The target is a glutaredoxin family protein from Weissella viridescens.

Target sequence: MEVTVYSKNNCGKCSFVKNNLKQFGVDFKEINVDEDDKERAKLNAKGISSMPYVEYEGGSFTGVDIIGLKAIKELANDL

Starting nanobody binder, numbered sequentially along the chain: QVQLQESGGGLEQPGGSLRLSCATSGVPMEKTINGWYRQAPGKQRELVATFLAGQQTNYADFVEGRFTISRDNAKNTVYLQMNGLRPEDTAVYYCHAAEFRNGLFVLPVYWGQGTQVTVSS

Predicted starting complex, target first:
Amino acid sequence: MEVTVYSKNNCGKCSFVKNNLKQFGVDFKEINVDEDDKERAKLNAKGISSMPYVEYEGGSFTGVDIIGLKAIKELANDL
Amino acid sequence: QVQLQESGGGLEQPGGSLRLSCATSGVPMEKTINGWYRQAPGKQRELVATFLAGQQTNYADFVEGRFTISRDNAKNTVYLQMNGLRPEDTAVYYCHAAEFRNGLFVLPVYWGQGTQVTVSS
Repeated sequence: MEVTVYSKNNCGKCSFVKNNLKQFGVDFKEINVDEDDKERAKLNAKGISSMPYVEYEGGSFTGVDIIGLKAIKELANDL
Repeated sequence: QVQLQESGGGLEQPGGSLRLSCATSGVPMEKTINGWYRQAPGKQRELVATFLAGQQTNYADFVEGRFTISRDNAKNTVYLQMNGLRPEDTAVYYCHAAEFRNGLFVLPVYWGQGTQVTVSS
């Protein structure tokens, strides 16, 4: 399962999400949008301006979304 | 046992205000992550706001500064102040709670029954 976390600098919410994914044993790719203007622009074009933004095979979410984090944990356990 | 009871929904005009309340019991508020989700007919349930430990808050982009989540630990109550209401805010609003330990939430996540917010067009 491929999980991508878009983050920014000095982001406590991003750290919270990443720490929970690590605790679930879920590998993820991180893209810091403060270091990648093209990726930030792509997200803004989708109407996404808040970090963290998380994509996975079952969907996506922004911020600290407990439903989304739970869904990732359940998919990882099924695989 | 954690229990959640929502109130404060209703009918409003565009530009109006509502304050939603979510009374909680069964867990200390300082050890809880709280939040509000909403679900409009035919749409997926979506995050509106989260109140994290340490008084950090998180809002969905569509809120655009109009809503404020807050918490009164003495009353074990979480609030959502909704200002500048729009017809697209019409939905059932659900509160939730999860225990928080060592920087991680703990399952299960608890939900209220939902309260209807209707904004006339």

None of these binders has been made or assayed, so every structure and outcome is a computed prediction.

What happens when the starting design, the first parent, receives N58->L in CDR2 with F100->L and L104->V in CDR3?

Prediction: The variant is inferior by the score. In the parent, N58 hydrogen-bonds to target K13, F100 rests against target F16, and L104 lies along target N19, N20 and Q23. Leucine cannot make that hydrogen bond, and the other edits shrink side chains, but the variant has no reliable pose to show which loss matters.

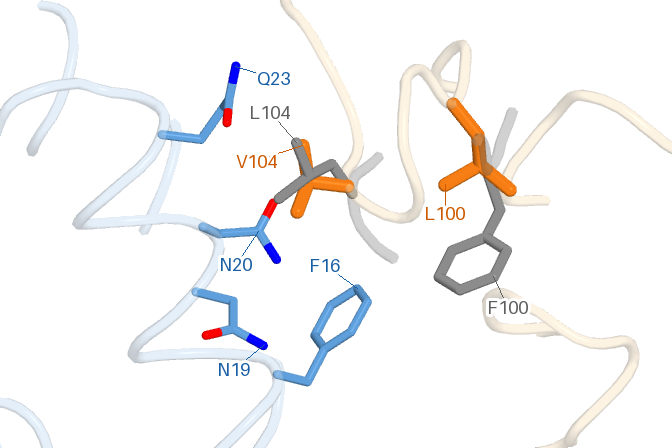
L104->V and F100->L near target F16, N19, N20 and Q23, with old side chains gray, new ones orange and target residues blue. Each close-up shows one of several predicted models, with close polar atoms joined by dashes; only those that persist from model to model count as bonds in the text.

How does F105->S, in CDR3, fare on its own?

Prediction: By the score, it is inferior, and its placement is uncertain. The parent's F105 sits against target N20, F24, I66 and L69, with a backbone hydrogen bond to N20. Small, polar serine probably cannot cover this largely hydrophobic patch.

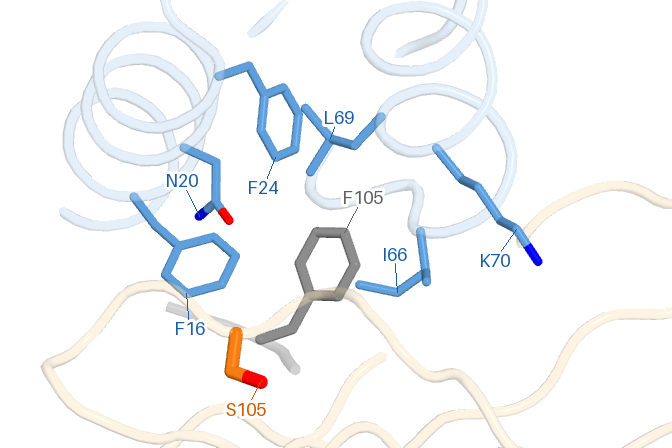
F105->S beside target F16, N20, F24, I66, L69 and K70.

What does Q56->N do in CDR2?

Prediction: The score is about level, so the parent stays. Q56 only grazes target G12 and K13, and the shorter asparagine makes no lasting contact. Binder N58 gives up its hydrogen bond to target K13 and touches target G63, while the backbone of binder T57 bonds to K13, apparently an even exchange.

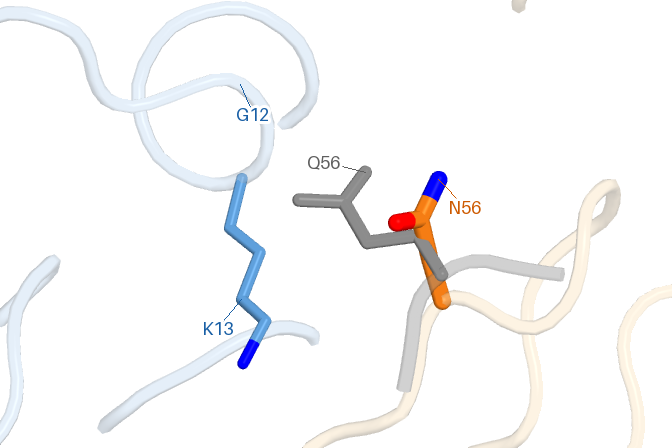
Q56->N near target G12 and K13.

Suppose T50->L and L52->R in CDR2 come with F100->W. What follows?

Prediction: This combination is inferior by the score. Binder T50 hydrogen-bonds to the backbone of target V64, L52 leans on that valine, and F100 meets target F16. The edits remove a hydroxyl, add charge at a nonpolar contact and enlarge a ring. Any could be responsible, and no dependable pose separates them.

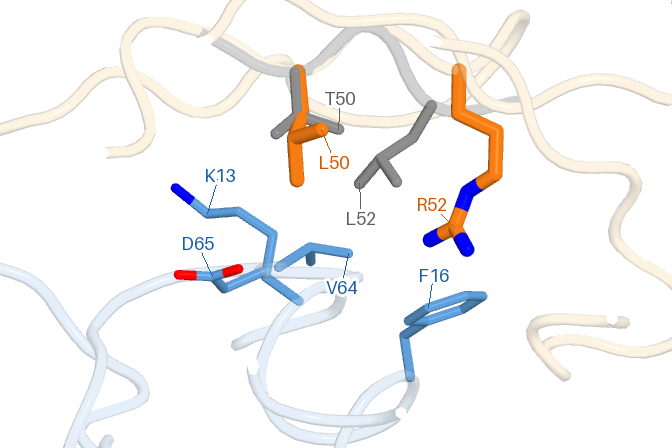
L52->R and T50->L near target K13, F16, V64 and D65, with the variant laid onto the parent's pose.

Where do N58->V, F100->I and G103->Y leave the design?

Prediction: They leave it inferior by the score, without a trustworthy pose. The binder again loses the amide that bonds to target K13 and the ring that meets target F16. G103, which brushes target F16 and N20, becomes much bulkier. The shared edit sites with the first variant are suggestive, but no single cause is isolated.

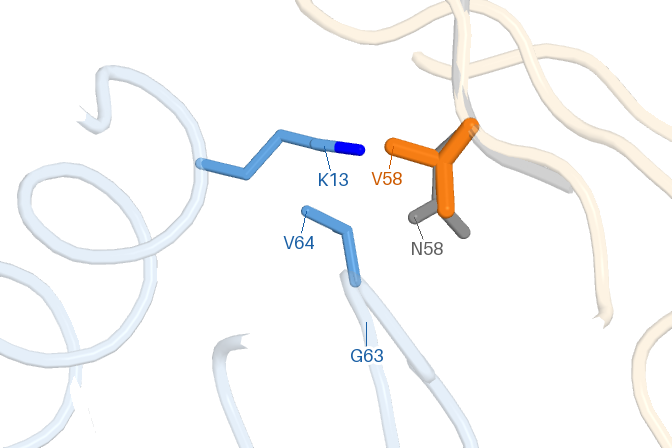
N58->V near target K13, G63 and V64, with the variant superimposed on the parent's pose.

What comes of combining T50->P, L52->Y and F105->Q?

Prediction: The score marks this variant as inferior, and its binding position is unresolved. Proline lacks the hydroxyl T50 offers to the backbone of target V64, and tyrosine is bulkier than the L52 beside that residue. Glutamine brings a polar group to the patch around target F24, I66 and L69. Each is a plausible liability.

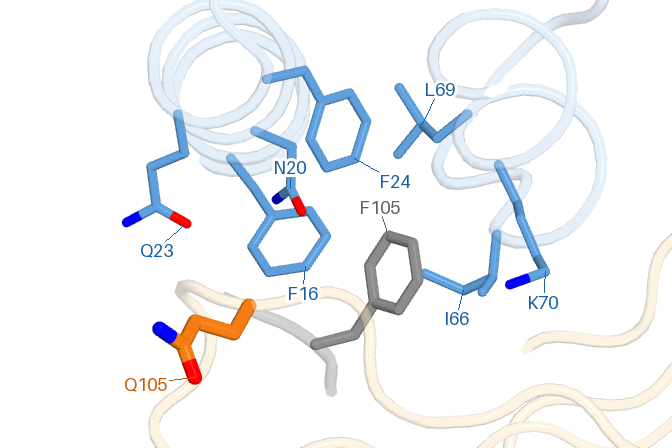
F105->Q among target F16, N20, Q23, F24, I66, L69 and K70.

How does the design respond to L104->N?

Prediction: It is essentially unchanged by the score, and the edit is not kept. Leucine lies against target N19, N20 and Q23. Asparagine still touches the latter two and adds hydrogen bonds to Q23 and the backbone of N20. These polar partners can also bond to water, which may explain why the new bonds bring no net gain.

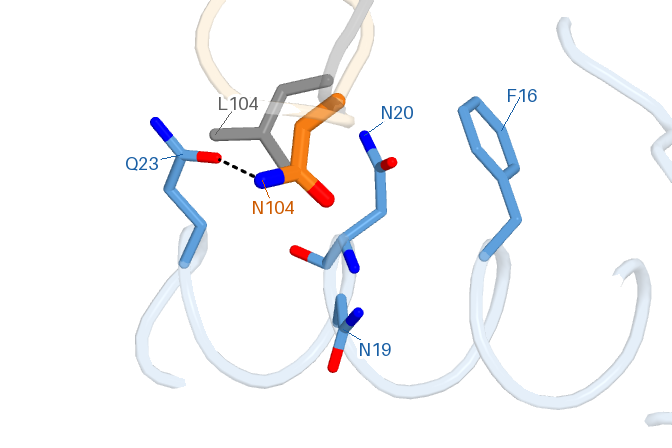
L104->N next to target F16, N19, N20 and Q23.

What is the effect of T57->V, L104->F and F105->L together?

Prediction: Variant and parent are comparable by the score, so the parent remains. Binder position 57 skims target K13 either way, and F104 meets the same target residues as L104. L105 keeps the backbone bond to target N20 and contact with I66, but no longer lies against N20, F24 or L69. A smaller hydrophobic residue seems tolerable at 105, at least in this company.

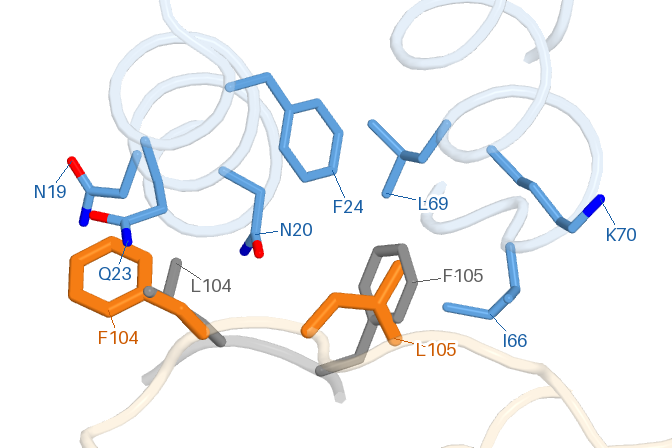
F105->L and L104->F with target N19, N20, Q23, F24, I66, L69 and K70.

And what about L104->G?

Prediction: It is far superior by the score and becomes the parent. Leucine's packing on target N19, N20 and Q23 gives way to glancing contact with F16, N20 and Q23. Elsewhere, the backbone of binder R101 now bonds to target Q23, and framework Y37 packs against target I66. Binder N58 trades its hydrogen bond with target K13 for one with the backbone of V64.

Since asparagine and phenylalanine at 104 bring no gain, the benefit may come from glycine's small size and backbone freedom, which could let CDR3 settle more comfortably.

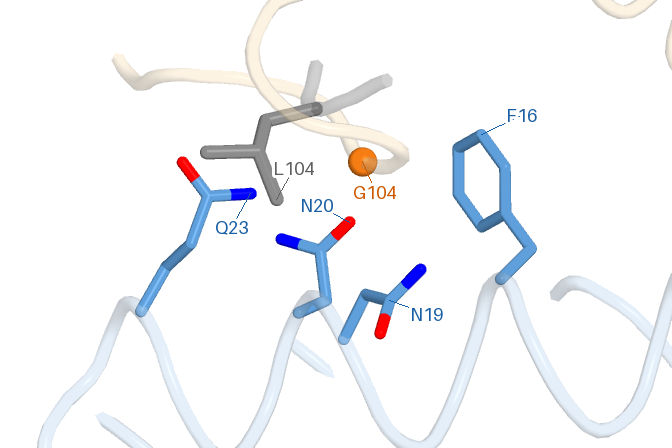
L104->G alongside target F16, N19, N20 and Q23.

With G104 in place, how does L52->I compare?

Prediction: The score hardly moves, and L52 is retained. Both isomers contact target F16 and V64, suggesting that this hydrophobic spot accepts either shape. Binder L107 loses contact with target F24, at no evident cost.

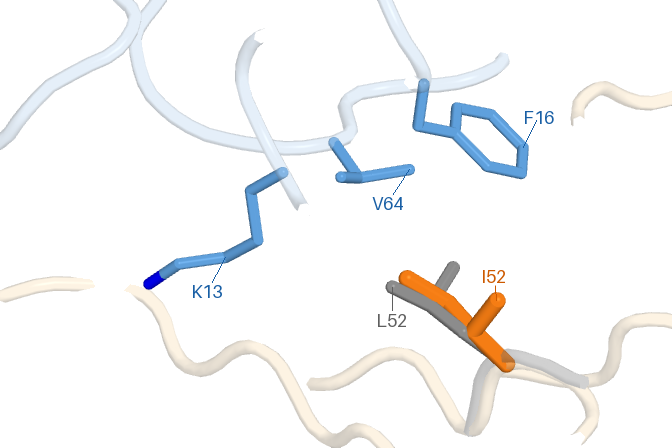
L52->I by target K13, F16 and V64.

What do Q56->M and N58->D in CDR2 do together with V109->I in CDR3?

Prediction: The variant is superior by the score, and all three edits pass into the new parent. M56 packs against target G12 and K13, where glutamine only skimmed G12. D58 keeps the bond to the backbone of target V64 and forms a salt bridge with K13, though it packs less widely than asparagine. I109 retains target I66 and also reaches K70.

Binder L107 and W111 lose contact with target F24 and I66, respectively. Charge pairing and added nonpolar contact could both explain the gain, but no edit can be credited alone.

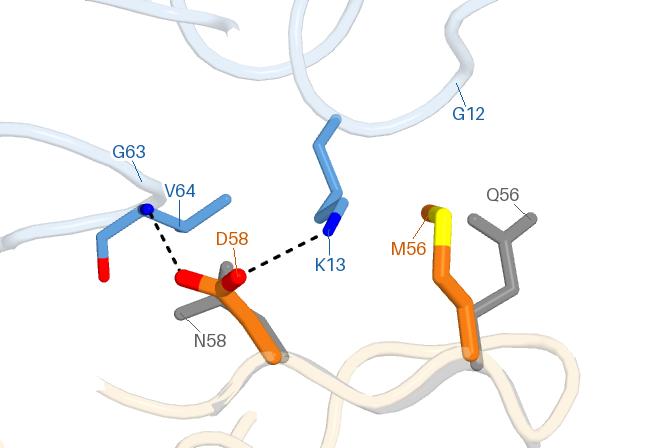
N58->D and Q56->M near target G12, K13, G63 and V64.

What difference does L107->M make in CDR3?

Prediction: There is little difference by the score, and leucine stays. L107 lies against target K70 and K73, whose long side chains offer nonpolar surface. Methionine keeps only K70, which suggests that packing against K73 is dispensable here.

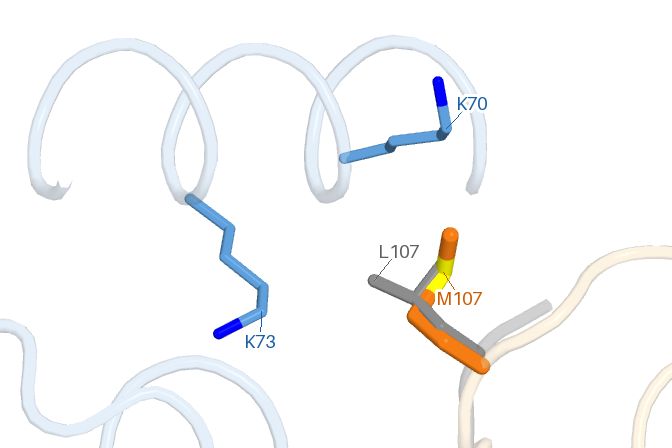
L107->M beside target K70 and K73.

How does the parent take M56->S, F105->S and I109->N?

Prediction: The result is far inferior by the score, with no credible pose. In the parent, M56 covers target G12 and K13, F105 meets target F16, N20, F24, I66 and L69, and I109 touches target I66 and K70. All three become polar. F105->S alone sets back the starting design, so it probably contributes, though its share is unknown.

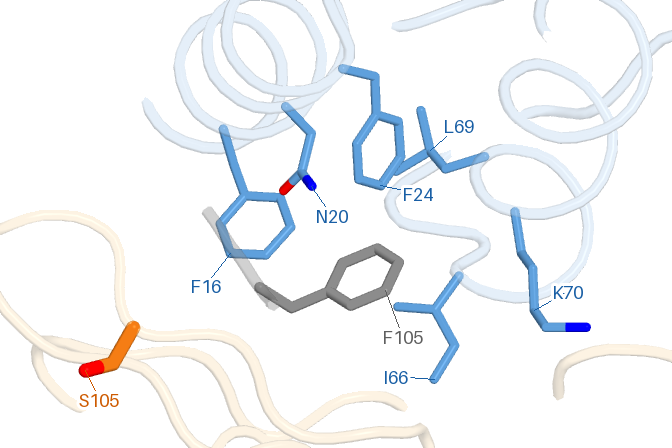
F105->S near target F16, N20, F24, I66, L69 and K70, with the variant overlaid on the parent's pose.

What does the score make of F105->Y?

Prediction: Tyrosine is inferior. It preserves phenylalanine's contacts and adds hydrogen bonds to the backbone of target I66 and K70, so the contacts alone do not explain the decline. Fitting a hydroxyl into this hydrophobic site may cost more than those bonds return.

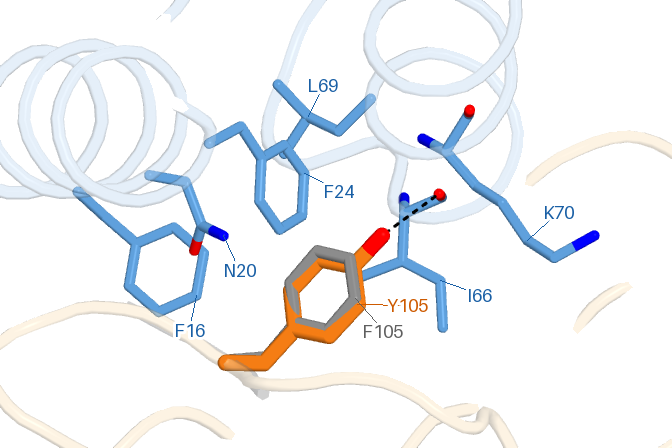
F105->Y among target F16, N20, F24, I66, L69 and K70.

What happens with I109->F?

Prediction: By the score, the variant is far inferior. Phenylalanine touches target I66 and K70 just as isoleucine does, and the backbone of binder N102 gains a bond to target Q23. These contacts do not account for the drop. Since valine and isoleucine both serve here, the ring may be too large or the wrong shape.

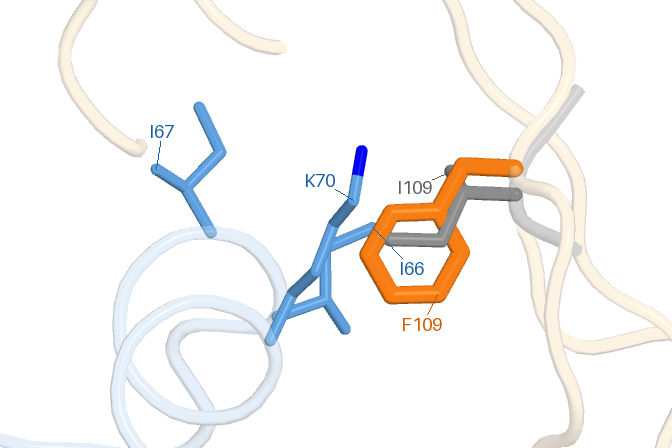
I109->F near target I66, I67 and K70.

How do L52->I, V106->D and L107->M work out as a set?

Prediction: The set proves far inferior by the score. I52 keeps target F16 and V64, while M107 loses target K73 but adds a backbone bond to K70. Neither valine nor aspartate at 106 holds a steady contact. Some contacts appear elsewhere, but binder Y37, R45 and R101 lose packing on target I66, packing on I67 and the bond to Q23, respectively.

L52->I and L107->M are each about neutral alone, so suspicion falls on V106->D, which might disturb the loop. That edit is not isolated, however, and the combination could be responsible.

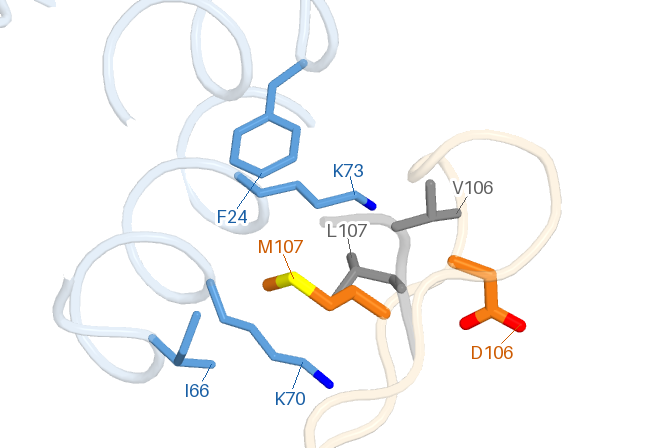
L107->M and V106->D with target F24, I66, K70 and K73.

What follows from F105->D?

Prediction: Aspartate is far inferior by the score. Phenylalanine's packing on target F16, N20, F24, I66 and L69 disappears, along with its bond to N20, leaving a backbone bond to target K73. Binder R101 also loses target Q23, and new packing by binder T50 and F100 does not compensate. A charged group seems poorly suited to the hydrophobic patch.

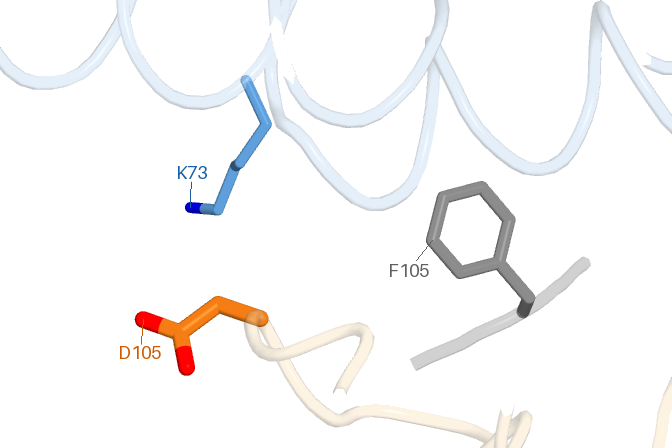
F105->D near target K73, with the parent binder laid onto the variant's pose.

How does F105->S fare alone in the current parent?

Prediction: The score rates it far inferior. Serine only brushes target N20, Q23 and F24, losing phenylalanine's broad packing and backbone bond. Binder V106 now meets target F16, but binder R101 loses its bond to target Q23. The edits carried forward apparently do not relieve the need for a sizeable hydrophobic residue at 105.

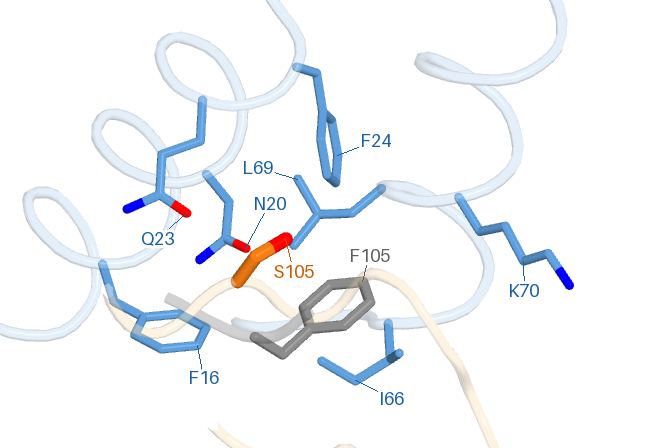
F105->S beside target F16, N20, Q23, F24, I66, L69 and K70.

The best design overall carries Q56->M, N58->D, L104->G and V109->I. It is far superior to the start by the score, and its predicted interface is moderately confident.

Final binder sequence: QVQLQESGGGLEQPGGSLRLSCATSGVPMEKTINGWYRQAPGKQRELVATFLAGQMTDYADFVEGRFTISRDNAKNTVYLQMNGLRPEDTAVYYCHAAEFRNGGFVLPIYWGQGTQVTVSS

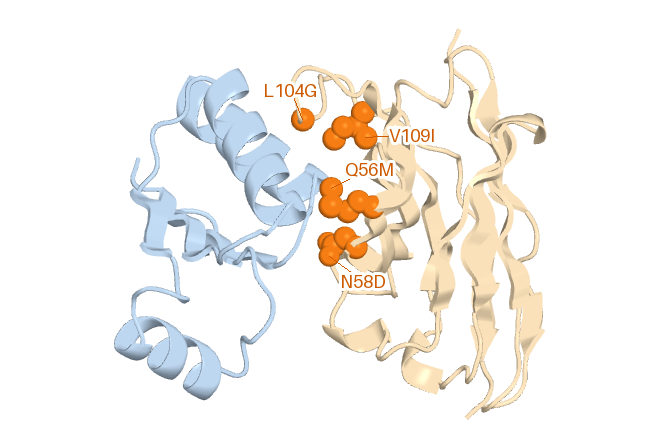
The whole final complex, with the target pale blue, the binder pale orange and side chains that differ from the start as orange spheres.

For this target, the predictions favor a large hydrophobic side chain at binder 105, covering target F16, N20, F24, I66 and L69. Phenylalanine is the best-supported choice, with leucine tolerated in one combination. They favor glycine next door at 104, and aliphatic residues at 107 and 109 along target I66, K70 and K73. In CDR2, leucine or isoleucine at 52 suits target F16 and V64, while M56 and D58, introduced together with I109, supply packing and a complementary charge for target K13.

The modelled interface also rests on binder I33 and F100 against target F16, T50 bonding to the backbone of target V64, D61 bonding to target S50, and Y37, R45, L47, H96 and W111 around target D65, I66 and I67. None of these is edited alone, so their individual importance is untested.

The predictions argue against serine, aspartate or tyrosine at binder 105, against phenylalanine at 109 and, less certainly, against aspartate at 106. Across these variants, they favor hydrophobic fit and room for CDR3 to settle over extra hydrogen bonds alone.